# Mutating a nanobody against a DUF3617 family protein

The target was a DUF3617 family protein from Pseudomonadota, possibly a single domain of it. The site lay mostly on strands and loops, mixing hydrophobic side chains with several acidic ones. All structures and binding outcomes here were computed by a structure prediction model, and none was measured in an assay.

Target sequence: MLRSAVLAAGLCLISTAGYCADEKTSGAFVGEGIYSPTTGCKKLKDIESGKATPNIATYPLMLTQEGTRSWEGGCKFESIRETSANTFETKMQCSEGAEEYEETVTFTRLDADRIKVASDGEALVYERCKGLKGTVE

Starting nanobody, 117 residues: QVQLVESGGGLVQPGGSLRLSCAASRSLTFGYESGWYRQAPGKERESVASHLYGGSTNYADSVKGRFTISRDNAKNTVYLQMNSLKPEDTAVYYCTTYNGMFEKESWGQGTQVTVSS

Computed backbone of the complex, before any changes:
């Protein structure tokens, strides 16, 4: 019951049994800020500066503690399991237009500013976007 | 990487119809956009139709009203219904996918469409 409490200080601080209560699933392992592919951070800056208007072509893919977000879609964390140091296998509940589905996504913290995102044989390193004013949701 | 296999190309008379199919090796949910490009000899590839994230579709002006893109998520297949075909539609048609979550683009081998009387 108690063997993983330390590893999940932010995730299972109040619970045991290898997982926390099901009512809240948080991406605390993502930490503060917005992560995106390198091109996504530029897109976000362009929107904040007024160089671009948000639409399907200009709106970036973003990863935060709340999940992933894209133009009129996104995924929220449904369950999170740390499978090894800094590696998290997640089940995510996703929407895309009127479609809803589940996806398994693995996240690996590489350092303070980088998270590797992987699913079904594809992977990419996301970078924490810097210099943002936080005006784009 | 997603593998894409096109089929349904061939020779057809002007005014005829063809339906192109593109079978994908995995589900195209989770951030995949799909599309059809074409390339005639000596010309650059051009976008024909796109099935975007969220379900929206876009078409080149030259095919609007004649071509329809669709996606069957249960079959992992993208279609291009081509009606009222014209000689200028003659080209190799390529199925493509793009996933912005991984910045990965995939292309099929192409299928020849020839519109000739």
């Amino acid at each position: 019951m108690l063997r993983s409490a330390v590893l999940a200080a932010g995730l299972c601080l109040i619970s045991t049994a290898g997982y926390c209560a099901d009512e809240k699933t948080s991406g605390a392992f993502v930490g503060e800020g917005i992560y995106s592919p390198t091109t996504g951070c530029k897109k976000l800056k362009d929107i904040e500066s007024g160089k671009a208007t948000p639409n399907i072509a200009t709106y970036p893919l973003m990863l935060t503690q709340e999940g992933t977000r894209s133009w009129e879609g996104g995924c929220k964390f449904e369950s999170i399991r740390e499978t090894s140091a800094n590696t998290f296998e997640t089940k995510m509940q996703c929407s895309e237009g009127a479609e809803e589905y589940e996806e398994t996504v693995t996240f690996t913290r590489l350092d303070a500013d980088r998270i590797k995102v992987a699913s079904d044989g594809e992977a990419l390193v996301y970078e924490r976007c810097k210099g943002l004013k936080g005006t784009v949701e | 990487q997603v593998q894409l296999v096109e089929s349904g190309g061939g020779l057809v008379q002007p005014g005829g119809s063809l339906r192109l199919s593109c079978a994908a090796s995995r589900s195209l949910t989770f951030g995949y956009e799909s599309g059809w490009y074409r390339q005639a000899p000596g010309k650059e590839r051009e976008s024909v139709a796109s099935h975007l994230y969220g379900g929206s579709t876009n078409y080149a002006d030259s095919v609007k009203g004649r071509f329809t893109i669709s996606r069957d998520n249960a079959k992992n297949t993208v279609y291009l219904q081509m009606n009222s075909l014209k000689p200028e539609d003659t080209a190799v048609y390529y199925c493509t996918t793009y996933n912005g979550m991984f910045e990965k683009e995939s292309w099929g081998q192409g299928t020849q469409v020839t519109v000739s009387s």

Numbering runs sequentially along each chain, not by an antibody scheme. In the starting model, the binder's CDR1 placed Phe30 among target Cys75, Cys94, Tyr101 and Val105, while its Arg26 formed salt bridges with target Glu103 and Asp120. CDR2 met target Ile56, Ser70 and Glu96. In CDR3, binder Met101, Phe102 and Glu103 lay against target Leu61, the stretch from Val117 to Tyr126, and Pro37.

Each round mutated the baseline, meaning the best design so far. Mutations always refer to the binder.

1. F30Y+E33A+Y53L sent computed binding sharply down. In CDR1, Tyr30 kept much of the old ring's surroundings but lost target Val105, Ser119 and a backbone hydrogen bond to target Tyr101. In CDR2, Leu53 had no hydroxyl to bond with target Ser70, and the salt bridge from framework Arg71 to target Glu96 also disappeared. Binder position 33 had hardly been involved.

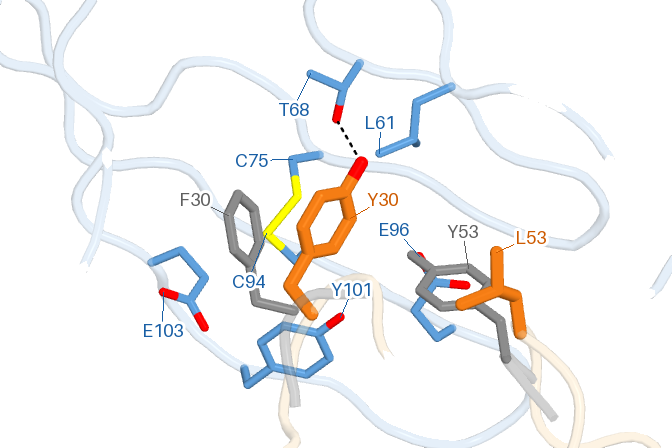
F30Y and Y53L near target Cys75, Cys94, Glu96 and Tyr101, with old side chains gray, new ones orange and target residues blue. Dashes in these pictures mark polar contacts in a single prediction; a bond that most other predictions lack is treated as absent in the text.

2. G31A+Y53I+F102Y was predicted to bind far more weakly, and the model could not place the binder reliably. Ala31 added a methyl beside target Glu96 and Tyr101, Ile53 removed the hydrogen-bonding group for target Ser70, and Tyr102 added a hydroxyl to a ring that had nestled against target Val117 and Ala123. Any of these could have been responsible.

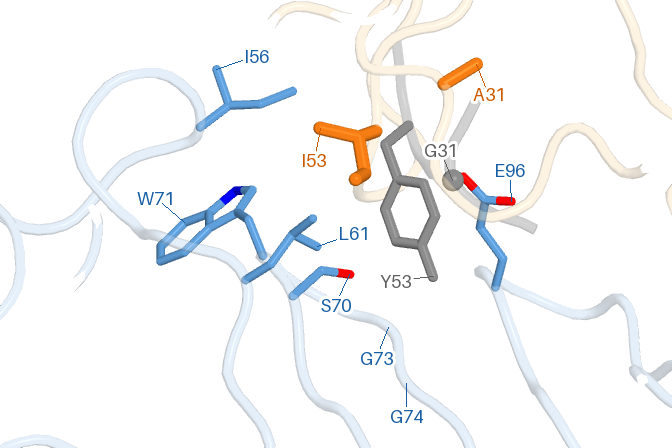
Y53I and G31A with target Ser70, Trp71 and Glu96.

3. With F30R+F102Y+E103R, predicted binding was greatly reduced and no dependable arrangement emerged. Arg30 put a charge where a hydrophobic ring had been. Arg103 reversed the charge of a side chain that had hydrogen-bonded to target Thr39, and the extra hydroxyl at binder position 102 was again present.

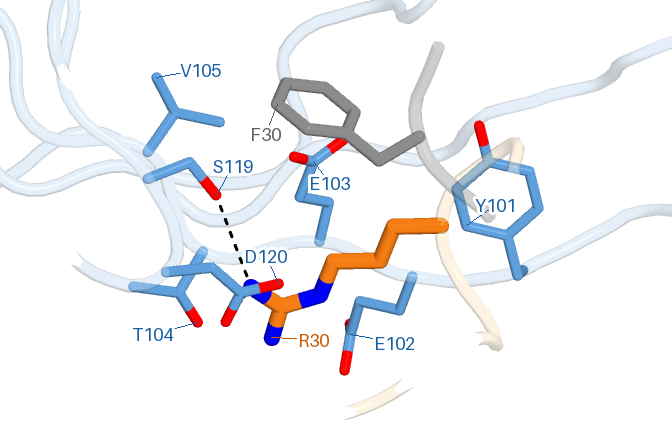
F30R beside target Tyr101, Glu103, Val105 and Ser119.

4. L52N+M101Q+F102A was expected to hurt badly, leaving the complex uncertain. The original side chains had covered target Ile56, Leu61 and Val117, respectively. Making them polar or tiny plausibly removed much of the hydrophobic burial at the interface.

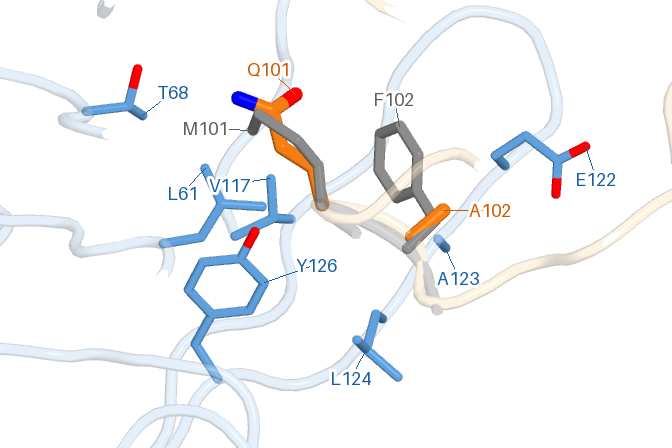
F102A and M101Q, laid onto the earlier design's pose, near target Leu61, Val117, Ala123 and Tyr126.

5. Computed binding fell steeply with Y53R+E103T, again without a trustworthy pose. Arginine would seem a reasonable neighbor for the acidic target Glu96. Threonine, shorter than glutamate and uncharged, may have been unable to reach target Thr39 while covering Pro37 and Leu124.

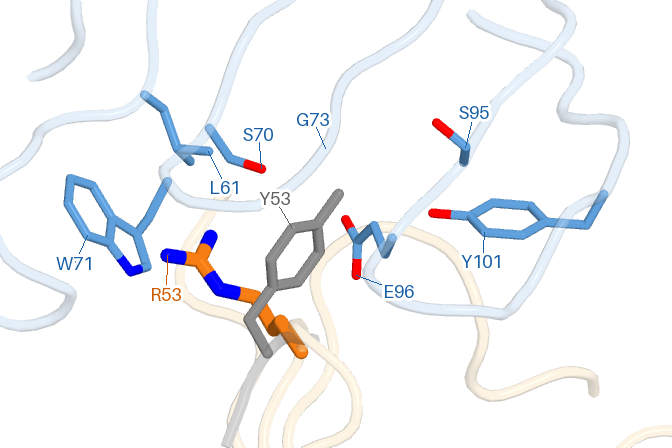
Y53R near target Ser70, Glu96 and Tyr101.

6. F30L+L52F+Y53R left predicted binding essentially unchanged. Leu30 retained only its contact with target Glu103, and binder Arg26 lost its salt bridge to that residue. Meanwhile, Phe52 spread across target Ile56 and Ala57, Arg53 rested against target Glu96, and binder Met101 reached target Val117. Arg53 was tolerated here, which pointed suspicion at E103T in round 5.

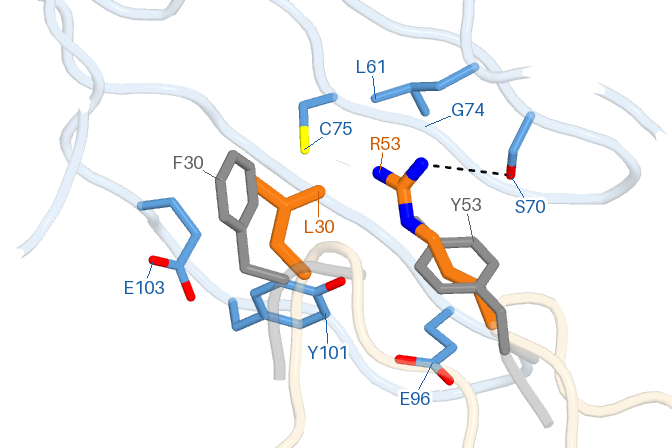
F30L and Y53R with target Ser70, Cys75, Glu96, Tyr101 and Glu103.

7. For R26Y+Y32R+E103M, computed binding went down by a wide margin. In CDR1, Tyr26 still touched target Asp120 but could not form salt bridges, and Arg32 found no lasting partner. Met103 preserved the contacts with target Pro37 and Leu124 but lost the hydrogen bond to Thr39. Similar shape may not have made up for the missing charged groups.

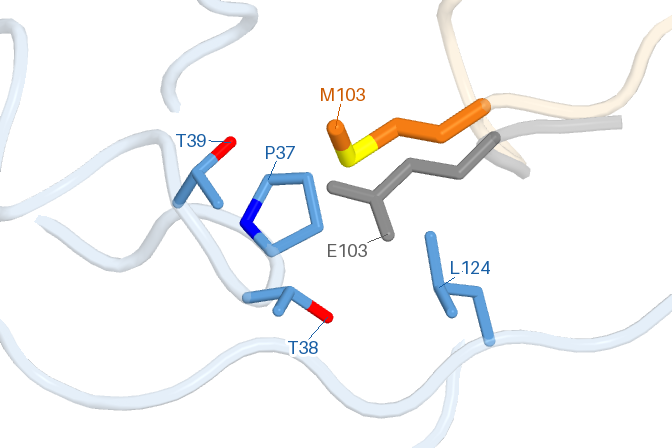
E103M beside target Pro37, Thr38, Thr39 and Leu124.

8. T29S+E103P greatly reduced predicted binding, and the binder's position became unclear. Ser29 lacked the methyl of the threonine that had leaned on target Tyr101. Pro103 offered no side-chain hydrogen bond to target Thr39 and may also have distorted CDR3.

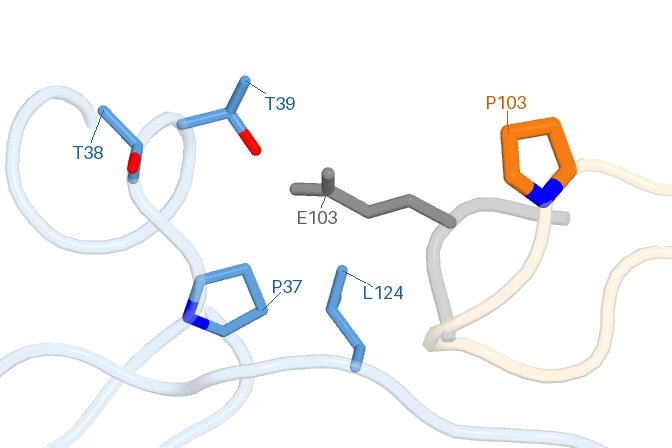
E103P, laid onto the earlier design's pose, near target Pro37, Thr39 and Leu124.

9. The E33V+M101L variant was predicted to bind much more weakly. The local contacts did not explain it: Leu101 kept target Leu61 and the backbone hydrogen bond to Tyr126, and even added Val117, while Val33 only grazed the target. The losses lay elsewhere, with binder Tyr53 letting go of target Glu96 and its hydrogen bond to Ser70, and binder Phe30 leaving target Ser119.

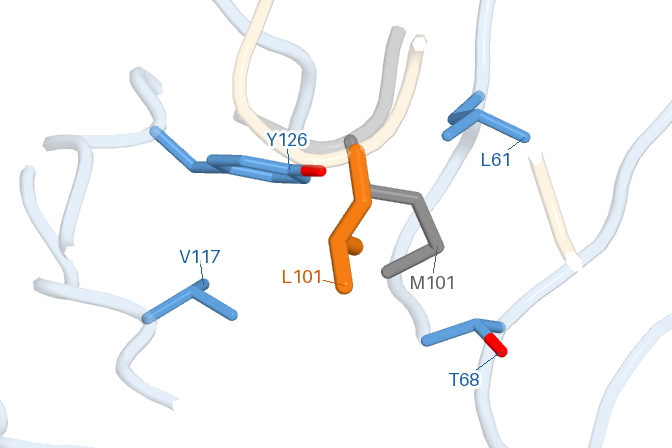
M101L among target Leu61, Thr68, Val117 and Tyr126.

10. L52Y+G100L+K104T improved predicted binding and became the baseline. Tyr52 stayed against target Ile56, while in CDR3 Leu100 brushed target Pro37 and Leu61, and Thr104 brushed target Glu122. The clearer gains were indirect: binder Gly54 formed a backbone hydrogen bond with target Gly97, and binder Ser56 bonded to target Glu72. Better seating of CDR2 may have outweighed losing the links from binder Arg26 to target Glu103 and from binder Tyr53 to target Ser70.

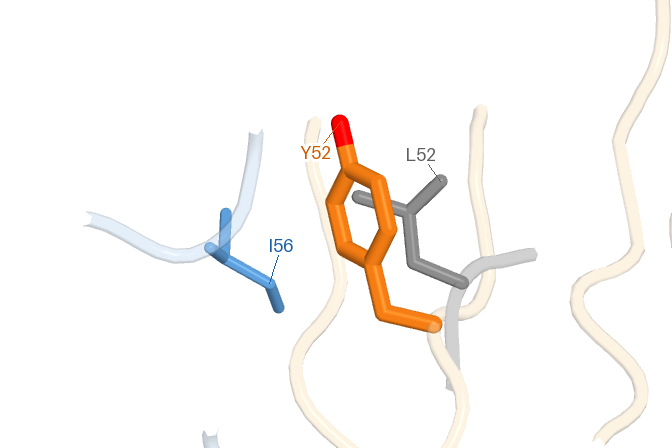
L52Y next to target Ile56.

11. Y52M+Y53I+G54H lowered computed binding. Met52 still met target Ile56, but Ile53 only skimmed target Ser70 and Glu96. His54 touched target Ile56, Trp71 and Glu72, yet the backbone bond to target Gly97 was gone, as were those from binder Ser56 to target Glu72. A bulky replacement for glycine may have kept the loop from approaching closely.

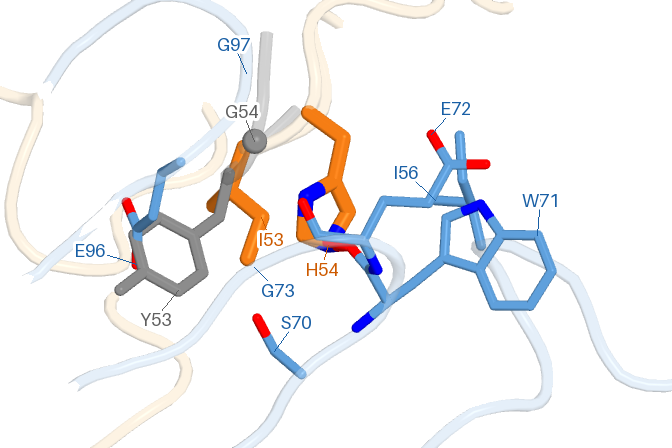
Y53I and G54H near target Ile56, Trp71, Glu72, Glu96 and Gly97.

12. E33R+Y53R+N58E was predicted to bind more tightly and was carried forward. The nanobody settled differently, with Arg53 against target Glu96, Glu99 and Tyr101, an acidic patch that should suit a positive charge. Arg33 and CDR2's Glu58 made only faint contact. Binder Tyr32 gained a hydrogen bond to the backbone of target Ile56, and binder Leu100 and Met101 engaged target Leu61 and Val105, respectively. Binder Phe30 withdrew from the target's cysteines.

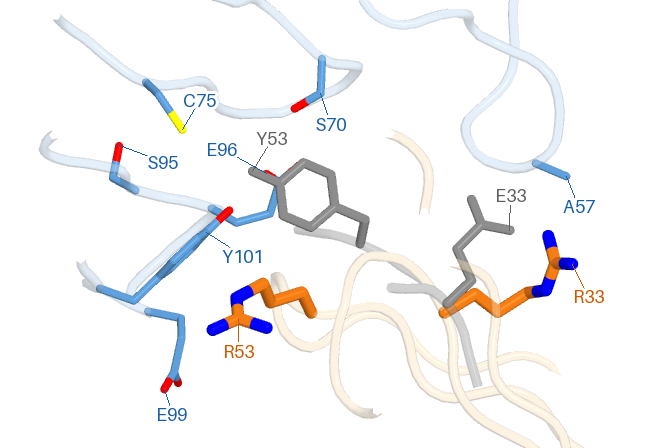
Y53R and E33R with target Ala57, Glu96, Glu99 and Tyr101.

13. Predicted binding dropped heavily with R33V+G54R+E103N, and no credible pose remained. Arg54 brought bulk to a position close to target Gly97, and Asn103 shortened and neutralized the side chain lying on target Pro37 and Leu124. Val33 replaced a residue at the fringe of the interface.

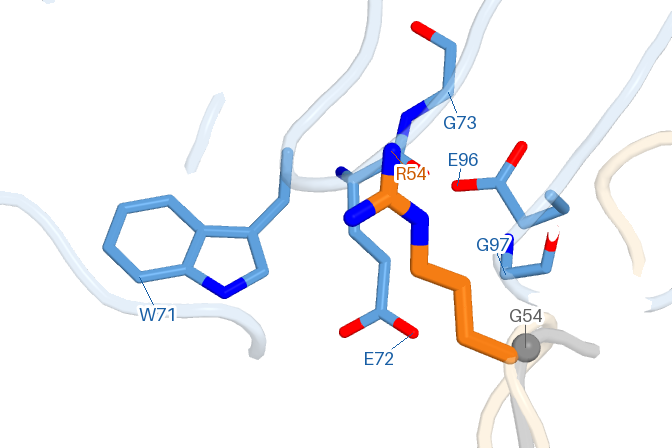
G54R, laid onto the earlier design's pose, near target Glu72, Glu96 and Gly97.

14. With F30G+G31I, computed binding went up, giving a new baseline. Phe30 no longer had a stable partner after round 12, so removing its ring probably cost little. Gly30 lightly touched target Tyr101 and Glu103, Ile31 made no consistent contact, and binder Gly54 gained a backbone hydrogen bond to target Glu99. Direct contacts explained little, so the benefit may have come from CDR1's shape.

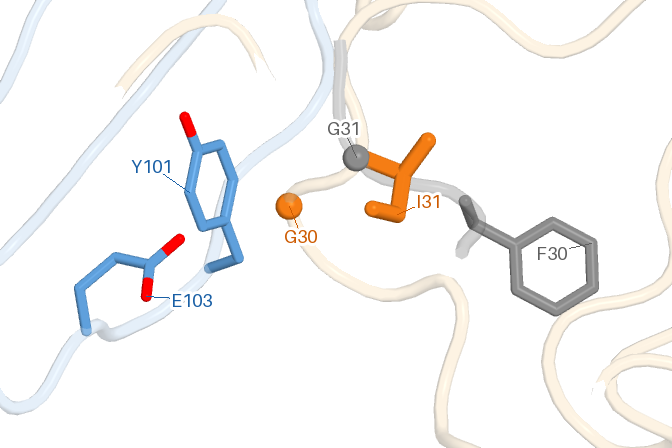
F30G and G31I near target Tyr101 and Glu103, with the old binder laid onto the new pose.

15. Y52P+L100D was expected to hurt considerably. Pro52 lost target Ile56 and scarcely reached Ala57, and binder Tyr32 lost its hold on target Ile56 too. Asp100 gave up target Leu61, a hydrophobic surface poorly suited to a carboxylate. The hydrogen bond from binder Arg26 to the backbone of target Asp120 also broke.

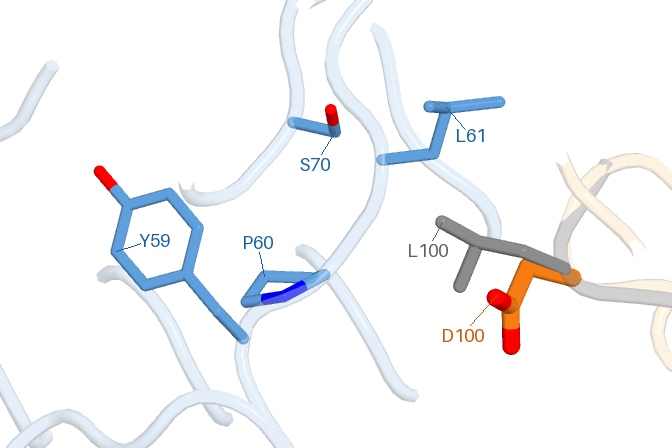
L100D near target Tyr59, Pro60, Leu61 and Ser70.

16. R53E+N99S+L100T caused a large fall in predicted binding. Arg53 had formed a salt bridge with target Glu96 and a hydrogen bond with target Tyr101. Glu53 lost both, plausibly through charge repulsion, and bonded to target Ser70 and Gly73 as the binder moved. Binder Gly54 and Arg71 lost their links to target Glu99, the arginine switching to Glu96. Thr100 only grazed target Leu61, and neighboring Ser99 had no regular partner.

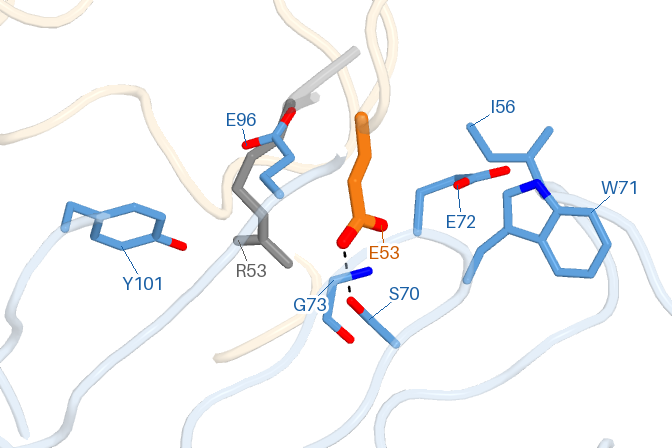
R53E among target Ser70, Glu72, Gly73, Glu96 and Tyr101.

17. T29R+F102M+E103I was predicted to bind far more weakly, with no reliable placement. Arg29 replaced a compact residue against target Tyr101. Met102 exchanged a flat ring for a flexible chain beside target Val117 and Ala123, and Ile103 could not hydrogen-bond to target Thr39 through its side chain.

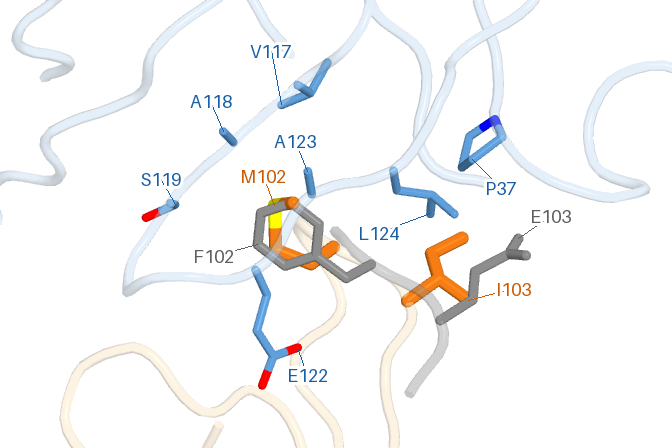
F102M and E103I with target Pro37, Val117, Ala123 and Leu124.

The best design was the one from round 14, carrying F30G+G31I+E33R+L52Y+Y53R+N58E+G100L+K104T. Its predicted binding was greatly improved over the start, and its interface was modelled with confidence.

Final sequence: QVQLVESGGGLVQPGGSLRLSCAASRSLTGIYRSGWYRQAPGKERESVASHYRGGSTEYADSVKGRFTISRDNAKNTVYLQMNSLKPEDTAVYYCTTYNLMFETESWGQGTQVTVSS

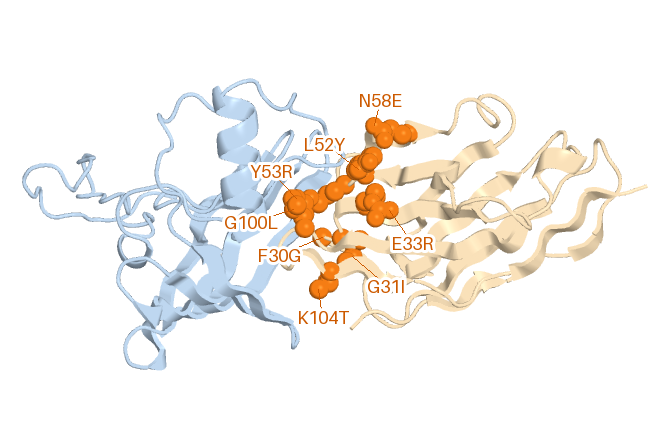
The whole final complex, with the target pale blue, the binder pale orange and side chains that differ from the start as orange spheres.

What does this target want from a binder? Mutations always came in groups, so the preferences are inferred. Above all, the predictions favor keeping the CDR3 core: Met101 against target Leu61, Val105 and Val117, Phe102 against target Val117 to Ser119, Glu122 and Ala123, and Glu103 across target Pro37 and Leu124 with a hydrogen bond to Thr39. Every variant altering one of these fared far worse, even with conservative substitutions. Beside them, the best design had Leu100 covering target Leu61 and Thr104 bonding to target Glu122.

In CDR2, the predictions favor an aromatic residue at 52 over target Ile56 and Ala57, arginine at 53 for target Glu96 and Tyr101, and glycine at 54, whose backbone joined framework Arg71 in holding target Glu99. In CDR1, they favor retaining Arg26, Thr29 and Tyr32, which met target Asp120, Tyr101 and Ile56, respectively. The ring at binder position 30 was dispensable once the nanobody had repositioned.

The predictions argue against an acid or a branched hydrophobic residue at binder position 53, bulk at 54, proline or a small polar residue at 52, and polar replacements for Leu100 or Met101.